# Designing a nanobody against a YcfA-like protein

The target is a YcfA-like protein from Actinomycetota, or possibly one domain of it.

Target sequence: MSPALADLPLRKVVDALKKAGFAHVRTKGSHAVFQNADGRIVVVPQHPTVKRGTLASILRQAGLTPAEFLLLLR

Starting nanobody, numbered sequentially along its chain: EVQLVESGGRLVRTGGSLRLSCAASGFISDIRVMGWFRQAPGKEREVVAAISIRFGPSTHASFVKGRFTISRDNAKNTVYLQMNSLKPEDTAVYYCAAITLYSTTEPFEFDYWGQGTQVTVSS

In silico complex, binder last:
Amino acid sequence: MSPALADLPLRKVVDALKKAGFAHVRTKGSHAVFQNADGRIVVVPQHPTVKRGTLASILRQAGLTPAEFLLLLR
Amino acid sequence: EVQLVESGGRLVRTGGSLRLSCAASGFISDIRVMGWFRQAPGKEREVVAAISIRFGPSTHASFVKGRFTISRDNAKNTVYLQMNSLKPEDTAVYYCAAITLYSTTEPFEFDYWGQGTQVTVSS
Repeated sequence: MSPALADLPLRKVVDALKKAGFAHVRTKGSHAVFQNADGRIVVVPQHPTVKRGTLASILRQAGLTPAEFLLLLR
Repeated sequence: EVQLVESGGRLVRTGGSLRLSCAASGFISDIRVMGWFRQAPGKEREVVAAISIRFGPSTHASFVKGRFTISRDNAKNTVYLQMNSLKPEDTAVYYCAAITLYSTTEPFEFDYWGQGTQVTVSS
């Protein structure tokens, strides 16, 4: 049985993004902007808990599969 | 399309070591995660290990308890399973599997599978 994506603390989402090569480049209002070496942009709302739907959007922006993301959380 | 070919399965004694290889070909740039599964006669297929091809982090099933290590060699488009301290309970067909960039909502549902390689551990 495969684990499903769940709501996660913001810090865990950010840590995984950093492990995937994304760096925080600026914050605009309630959103942190991350960028990787290829120029890909990920916008992360600065809520303490990142809801499942927002997480799915973040993963799509980052070009990360759910499986890759779960491996990065370890 | 992605093709996966396992090799290295053979008969070994309890306590021995063995390294399995899985060579990937075809649209290999689409591969994101590779893993090893095993299936013993009369049992369900179970995950042994998985690794992120792009980033390196891996996970292993608790039943291997540090005895098995998945690794990758991206230059050769190959993943390995190093199996140490083998036990008769490790006897199974071992399968390589891959997840491509098209995975969305079902983590660890693998899209592509090899044909398997037999590992037999004698007492």

Every structure and binding outcome here comes from computation, and none from experiment.

## Step 1: S52I+R54L+P57E

In the binder's CDR2, S52 grazes target E68 and L71, and P57 rests on L71 and L72. Binder R54 makes a salt bridge with target E68 and a hydrogen bond to the G63 backbone. Does S52I+R54L+P57E affect modelled binding?

Prediction: It seems to, and binding weakens greatly. The starting design remains the reference, the best so far, on which the next change is made.

No reliable complex emerges. Removing a positive charge and adding a negative one near target E68 may be responsible, but the three changes cannot be separated.

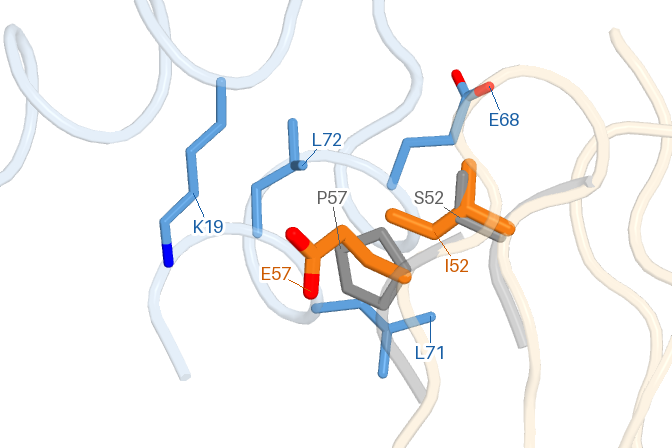
S52I and P57E near target K19, E68, L71 and L72, with old side chains gray, new ones orange and target residues blue. Only one of the repeated predictions is pictured each time, with dashes for its possible hydrogen bonds; the description keeps to bonds found in a majority of the models.

## Step 2: R54Y

Here only binder R54, the partner of target G63 and E68, changes. In the model, does R54Y tighten or loosen the complex?

Prediction: It loosens the complex, and the reference stays.

The tyrosine only brushes target E68, while binder R32 picks up a hydrogen bond to the G63 backbone. That bond apparently cannot make up for the salt bridge, which a neutral ring cannot form.

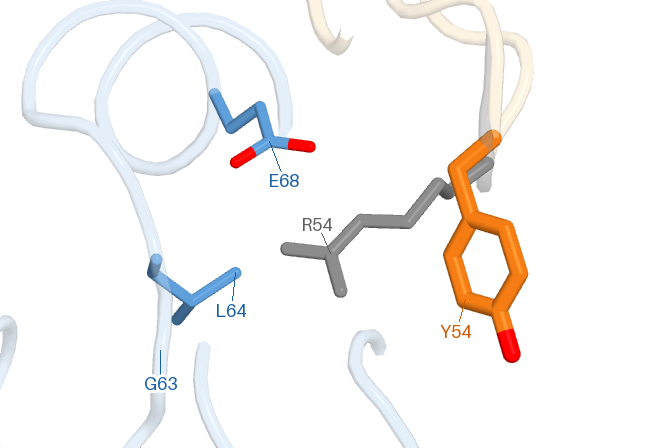
R54Y beside target G63, L64 and E68.

## Step 3: R32Y+R54N+L101S+F108T

Binder R32, in CDR1, lies against target T65 and E68, and R54 bonds to G63 and E68. In CDR3, L101 skims target T65, while F108 meets S2, A67, L70 and L71. Is predicted binding better after R32Y+R54N+L101S+F108T, or not?

Prediction: No, it is far worse, and the changes are dropped.

The binder has no dependable placement. Losing a salt bridge and a large hydrophobic side chain together is a plausible cause.

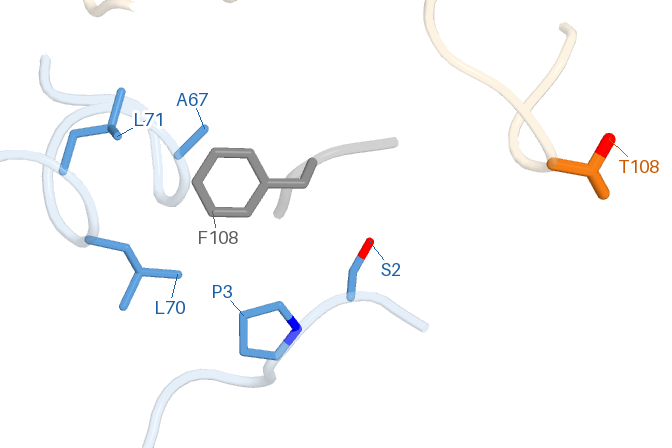
F108T laid onto the reference pose, with target S2, P3, A67, L70 and L71.

## Step 4: V33Y

V33, in the binder's CDR1, nestles against A67, E68 and L71 on a target helix. How would computed binding shift with V33Y?

Prediction: It would likely weaken sharply, so valine stays.

The model cannot settle on a bound arrangement. Valine probably fills a tight space against the helix, where a tyrosine ring would hold the two surfaces apart.

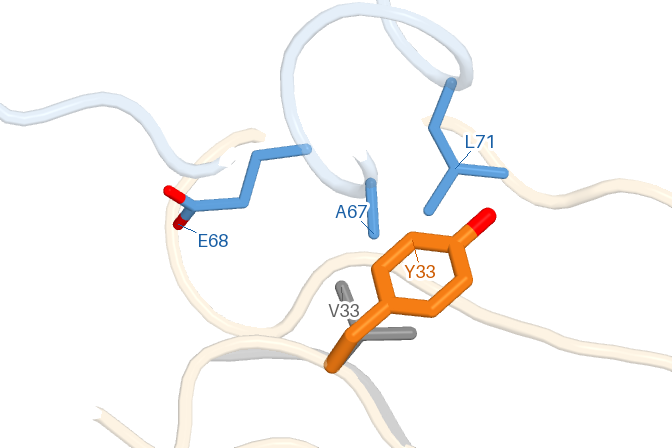
V33Y laid onto the reference pose, with target A67, E68 and L71.

## Step 5: T59Q

Binder T59, in CDR2, leans on target L71. Is the T59Q variant predicted to bind more strongly?

Prediction: No, it appears comparable, and the reference keeps threonine.

The longer glutamine reaches target M1 and R74 instead of L71, which looks like an even trade.

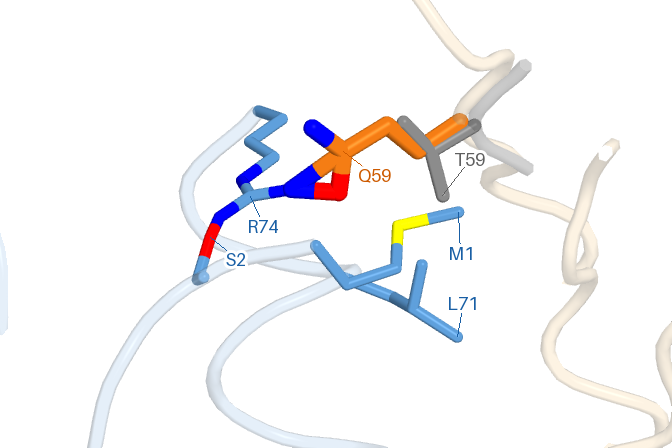
T59Q among target M1, S2, L71 and R74.

## Step 6: R32W+V33L+T104S

Binder R32 contacts target T65 and E68, and V33 contacts A67, E68 and L71. In CDR3, T104 just reaches target P66. How does R32W+V33L+T104S compare with the reference in expected affinity?

Prediction: It falls far short and is set aside.

No trustworthy pose results. Extra bulk in CDR1 may crowd the target helix, as suspected for V33Y, though no change is isolated here.

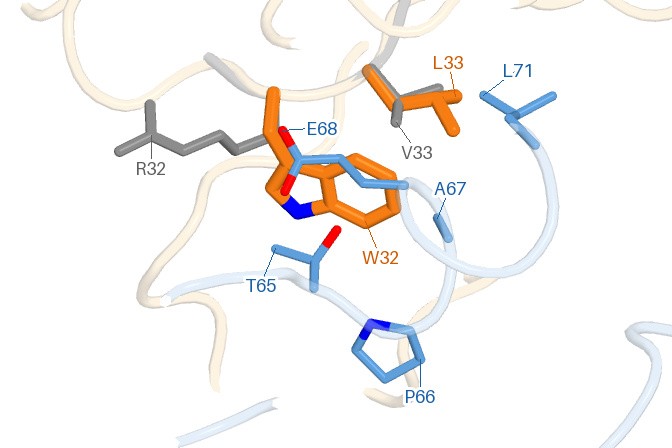
V33L and R32W overlaid on the reference pose, near target T65, A67, E68 and L71.

## Step 7: I51Y+S52Y+T100S+T105L

These binder residues make only glancing contacts: in CDR2, I51 with target L71 and S52 with E68 and L71; in CDR3, T100 with target T65 and T105 with P66. Does I51Y+S52Y+T100S+T105L affect predicted binding?

Prediction: It seems to, with binding much weaker. The reference holds.

The model finds no convincing complex, which the light original contacts do not explain. Two adjacent tyrosines might distort CDR2.

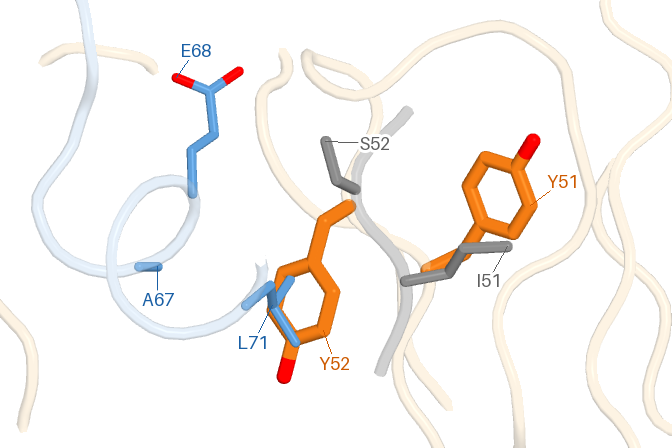
S52Y and I51Y overlaid on the reference pose, near target A67, E68 and L71.

## Step 8: F108R

The ring of binder F108 covers target S2, A67, L70 and L71. Does F108R tighten or loosen the modelled complex?

Prediction: It loosens the complex and is not kept.

Arginine makes no lasting contact with the target. This patch is largely nonpolar, so it probably offers a charged group little in return for leaving water.

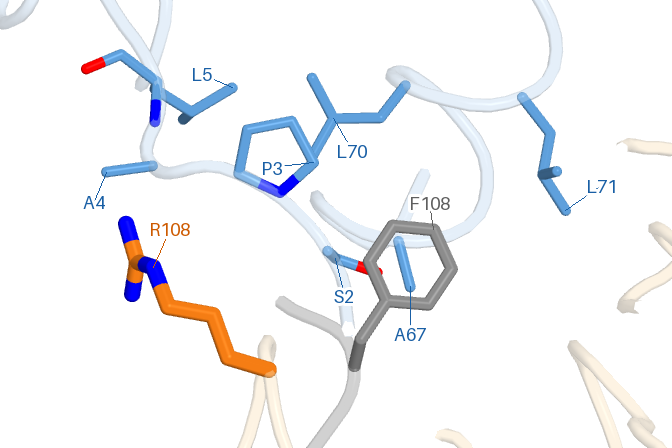
F108R with target S2, L5, A67, L70 and L71.

## Step 9: F55R+S103I+E109S

Binder F55, in CDR2, sits among target A20, L64, E68 and L72. In CDR3, S103 grazes target T65 and P66, while E109 has no consistent target partner. Is computed binding better after F55R+S103I+E109S?

Prediction: No, it is much worse, and the reference stands.

The binder's position becomes uncertain. Putting a charge into the mostly hydrophobic site of F55 is a likely cause, although the other changes may contribute.

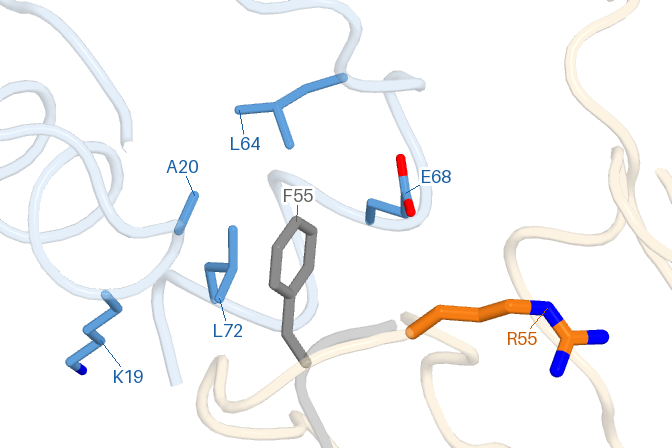
F55R placed on the reference pose, among target K19, A20, L64, E68 and L72.

## Step 10: I51G

Binder I51 has only a faint contact with target L71. How would modelled binding shift if the binder took on I51G?

Prediction: It would likely weaken a great deal, so isoleucine is retained.

No credible pose remains, and so small a contact hardly accounts for that. Isoleucine may instead brace CDR2 from within the nanobody, support that flexible glycine cannot give.

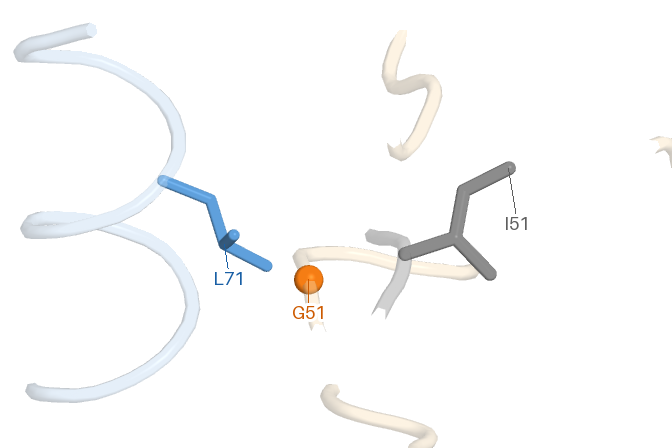
I51G placed on the reference pose, beside target L71.

## Step 11: F108I

Binder F108 presents an aromatic ring to target S2, A67, L70 and L71, whereas isoleucine is smaller and branched. Is the F108I variant predicted to bind more strongly?

Prediction: Yes, it appears to, and it becomes the reference.

I108 settles against target P66 and A67. Binder E106 now rests on target L5, hydrogen-bonds to its backbone and forms a salt bridge with target R52. Binder R32, P57 and P107 lose their packing with target T65, L71 and P66, respectively. Unlike arginine, isoleucine keeps the position hydrophobic, and the gain may come partly from CDR3 resettling.

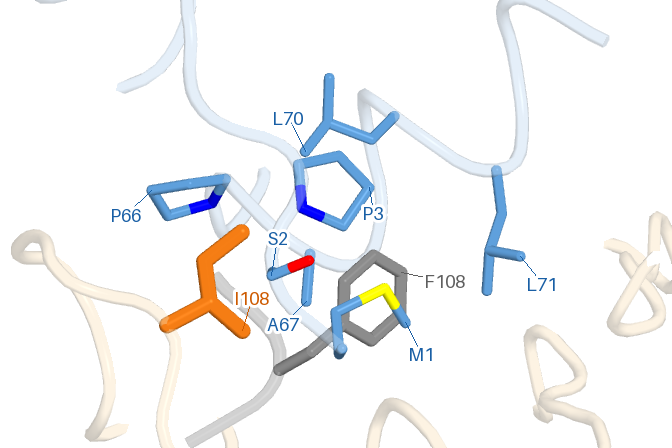
F108I near target S2, P66, A67, L70 and L71.

## Step 12: P57S+S58T+T59G+I108W

In the binder's CDR2, P57 now lies on target L72, S58 skims L71 and R74, and T59 meets L71. Binder I108 contacts target P66 and A67. How does P57S+S58T+T59G+I108W compare with the reference in predicted affinity?

Prediction: It outperforms the reference and replaces it.

W108 spreads across target M1, S2, P3, A67, L70 and L71 and hydrogen-bonds to the S2 backbone. Binder S57 contacts target L71 and L72, T58 makes a backbone hydrogen bond to R74, and G59 touches the target only lightly. Binder A50 gains target M1 and L71, and R32 regains T65, while binder E106 loses its recent contacts. The broad tryptophan ring plausibly suits this nonpolar patch, but the credit belongs to the whole set.

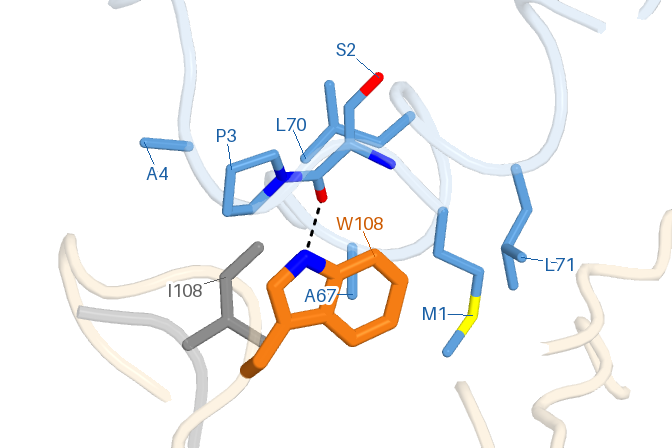
I108W with target M1, S2, P3, A67, L70 and L71.

## Step 13: R32I+V33A+S57G+W108E

Binder R32, V33 and S57 line the target stretch from T65 to L72, and W108 spans the target's N-terminus and A67, L70 and L71. Does R32I+V33A+S57G+W108E affect computed binding?

Prediction: It seems to, and binding weakens severely. Nothing is carried forward.

The model cannot place the binder reliably. Smaller side chains probably give up packing, and glutamate brings a charge to the patch where arginine fares poorly.

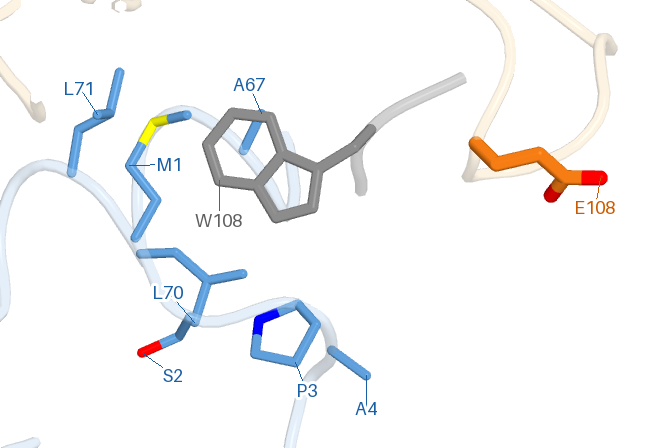
W108E superimposed on the reference pose, with target M1, S2, P3, A67, L70 and L71.

## Step 14: I99E+L101A+T104R

In the binder's CDR3, I99, L101 and T104 lightly touch target A67, T65 and P66, respectively. Is modelled binding better after I99E+L101A+T104R, or not?

Prediction: Better, yes. This variant is the new reference.

E99 presses against target T65 and hydrogen-bonds to it, while A101 and R104 stay peripheral. Binder R32 gains a salt bridge with target E68 and a hydrogen bond to the G63 backbone, and binder S57 bonds to the L71 backbone. Binder A50, S57 and W108 lose packing with target M1, L72 and S2, respectively. The richer polar network may explain the gain, though E99 is never tested alone.

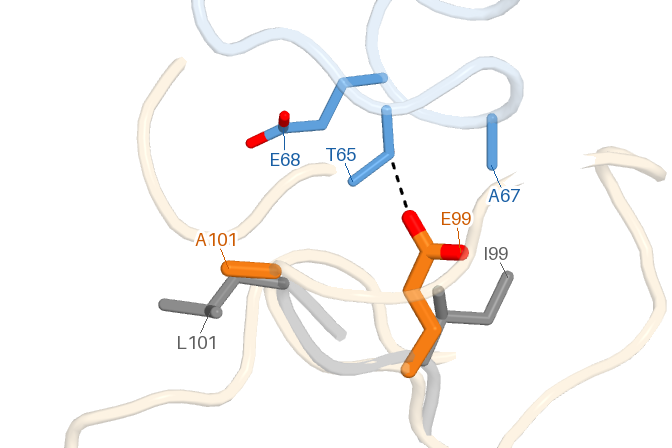
I99E and L101A beside target T65, A67 and E68.

## Step 15: R54Y+A101H+P107L+W108S

Binder R54 bonds to target G63 and E68, and A101 grazes T65. In CDR3, P107 fits against target A4, P66, A67 and L70, next to the patch under binder W108. How would predicted binding shift with R54Y+A101H+P107L+W108S?

Prediction: It would likely drop steeply, so the reference is unchanged.

No well-defined complex forms in the model. R54Y is unfavorable alone in step 2, and trading tryptophan for a small polar serine probably adds to the cost.

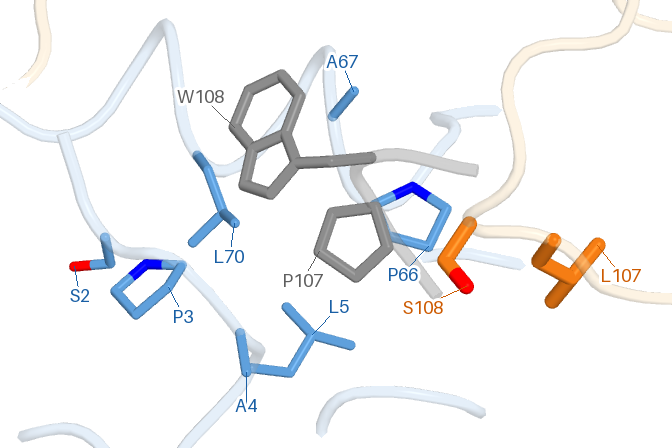
W108S and P107L superimposed on the reference pose, near target S2, A4, P66, A67 and L70.

## Step 16: F55V

Binder F55 is tucked among target A20, L64 and L72. In the model, does F55V tighten or loosen the complex?

Prediction: It loosens the complex greatly, and phenylalanine stays.

Valine keeps only target L72, and binder R54 and S57 lose their hydrogen bonds to the target backbone. Hydrophobicity alone seems insufficient here: the ring's reach probably fills the site and steadies its CDR2 neighbors.

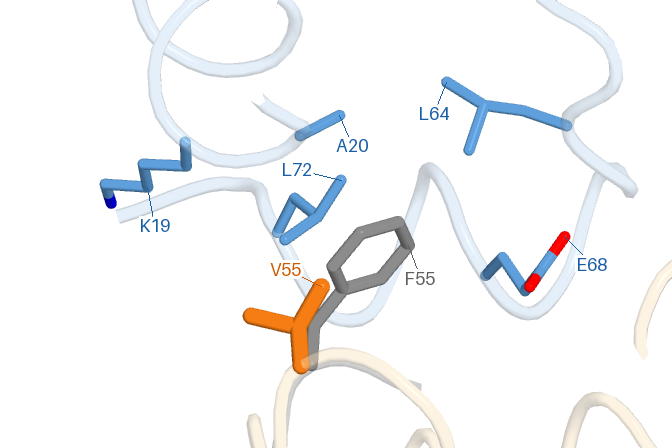
F55V among target K19, A20, L64, E68 and L72.

## Step 17: V33W+R54T+T100D+P107W

Binder V33 and P107 lie along the target helix from P66 to L71, R54 engages target G63 and E68, and T100 brushes target T65. Is V33W+R54T+T100D+P107W predicted to bind more strongly?

Prediction: No, it appears to bind far more weakly and is discarded.

The binding geometry is unresolved. Two tryptophans may overfill close-fitting sites just as a salt bridge is removed.

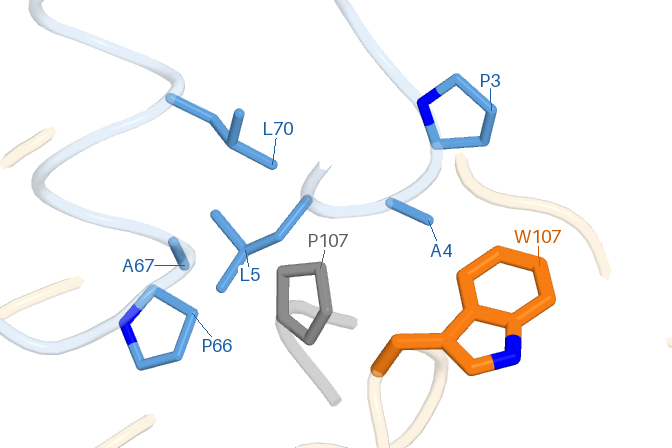
P107W laid onto the reference pose, with target A4, P66, A67 and L70.

## Step 18: I28T

Binder I28, in CDR1, has no persistent contact with the target. How does the I28T variant compare with the reference in expected affinity?

Prediction: It matches the reference closely and is not adopted.

Threonine does not engage the target either, which probably explains why the added polarity matters little.

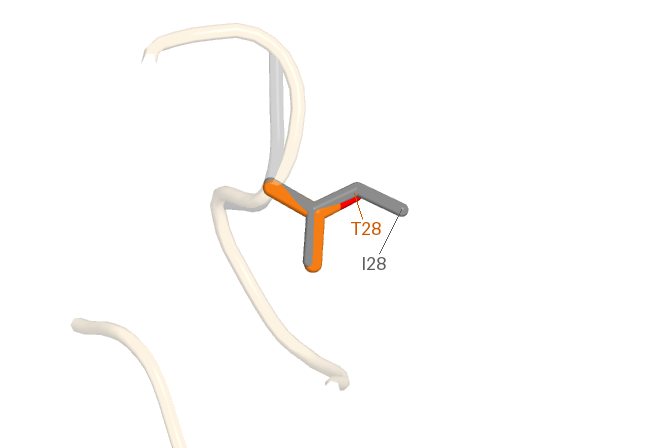
I28T, with no target residue close enough to be drawn.

## The final design and what the target favors

The best design overall comes from step 14 and is predicted to bind far better than the start, with a confidently modelled interface. It carries P57S+S58T+T59G+I99E+L101A+T104R+F108W.

Final sequence: EVQLVESGGRLVRTGGSLRLSCAASGFISDIRVMGWFRQAPGKEREVVAAISIRFGSTGHASFVKGRFTISRDNAKNTVYLQMNSLKPEDTAVYYCAAETAYSRTEPWEFDYWGQGTQVTVSS

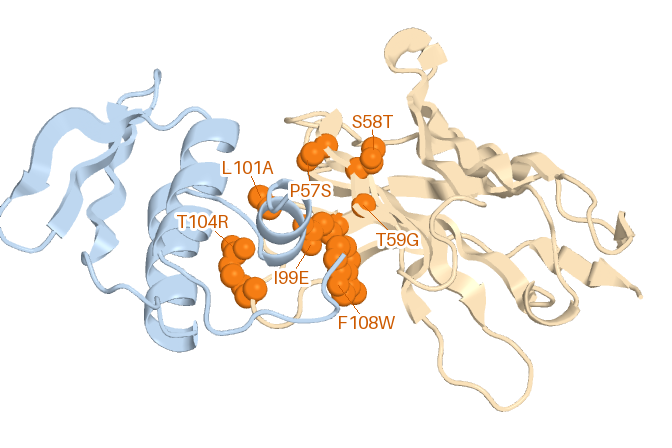
The whole final complex, with the target pale blue, the binder pale orange and side chains that differ from the start as orange spheres.

The predictions favor a binder that covers the target's P66 to L72 helix and the nearby N-terminus with well-fitted hydrophobic side chains. That means a compact valine at binder position 33, a phenylalanine ring at 55 reaching target A20, L64 and L72, and a sizable nonpolar residue at 108 beside the retained P107. At 108, isoleucine helps on its own, and tryptophan does better still when accompanied by CDR2 changes.

Around this core, the predictions favor matched polar partners. Binder R32 and R54 pair with target E68 and the G63 backbone, binder E99 bonds to target T65, and binder S57 bonds to the target L71 backbone. Of these, only R54 is tested by a single change.

The predictions argue against a bulky ring at binder position 33, glycine at 51, losing the arginine at 54, shrinking the side chain at 55 and placing a charge at 108.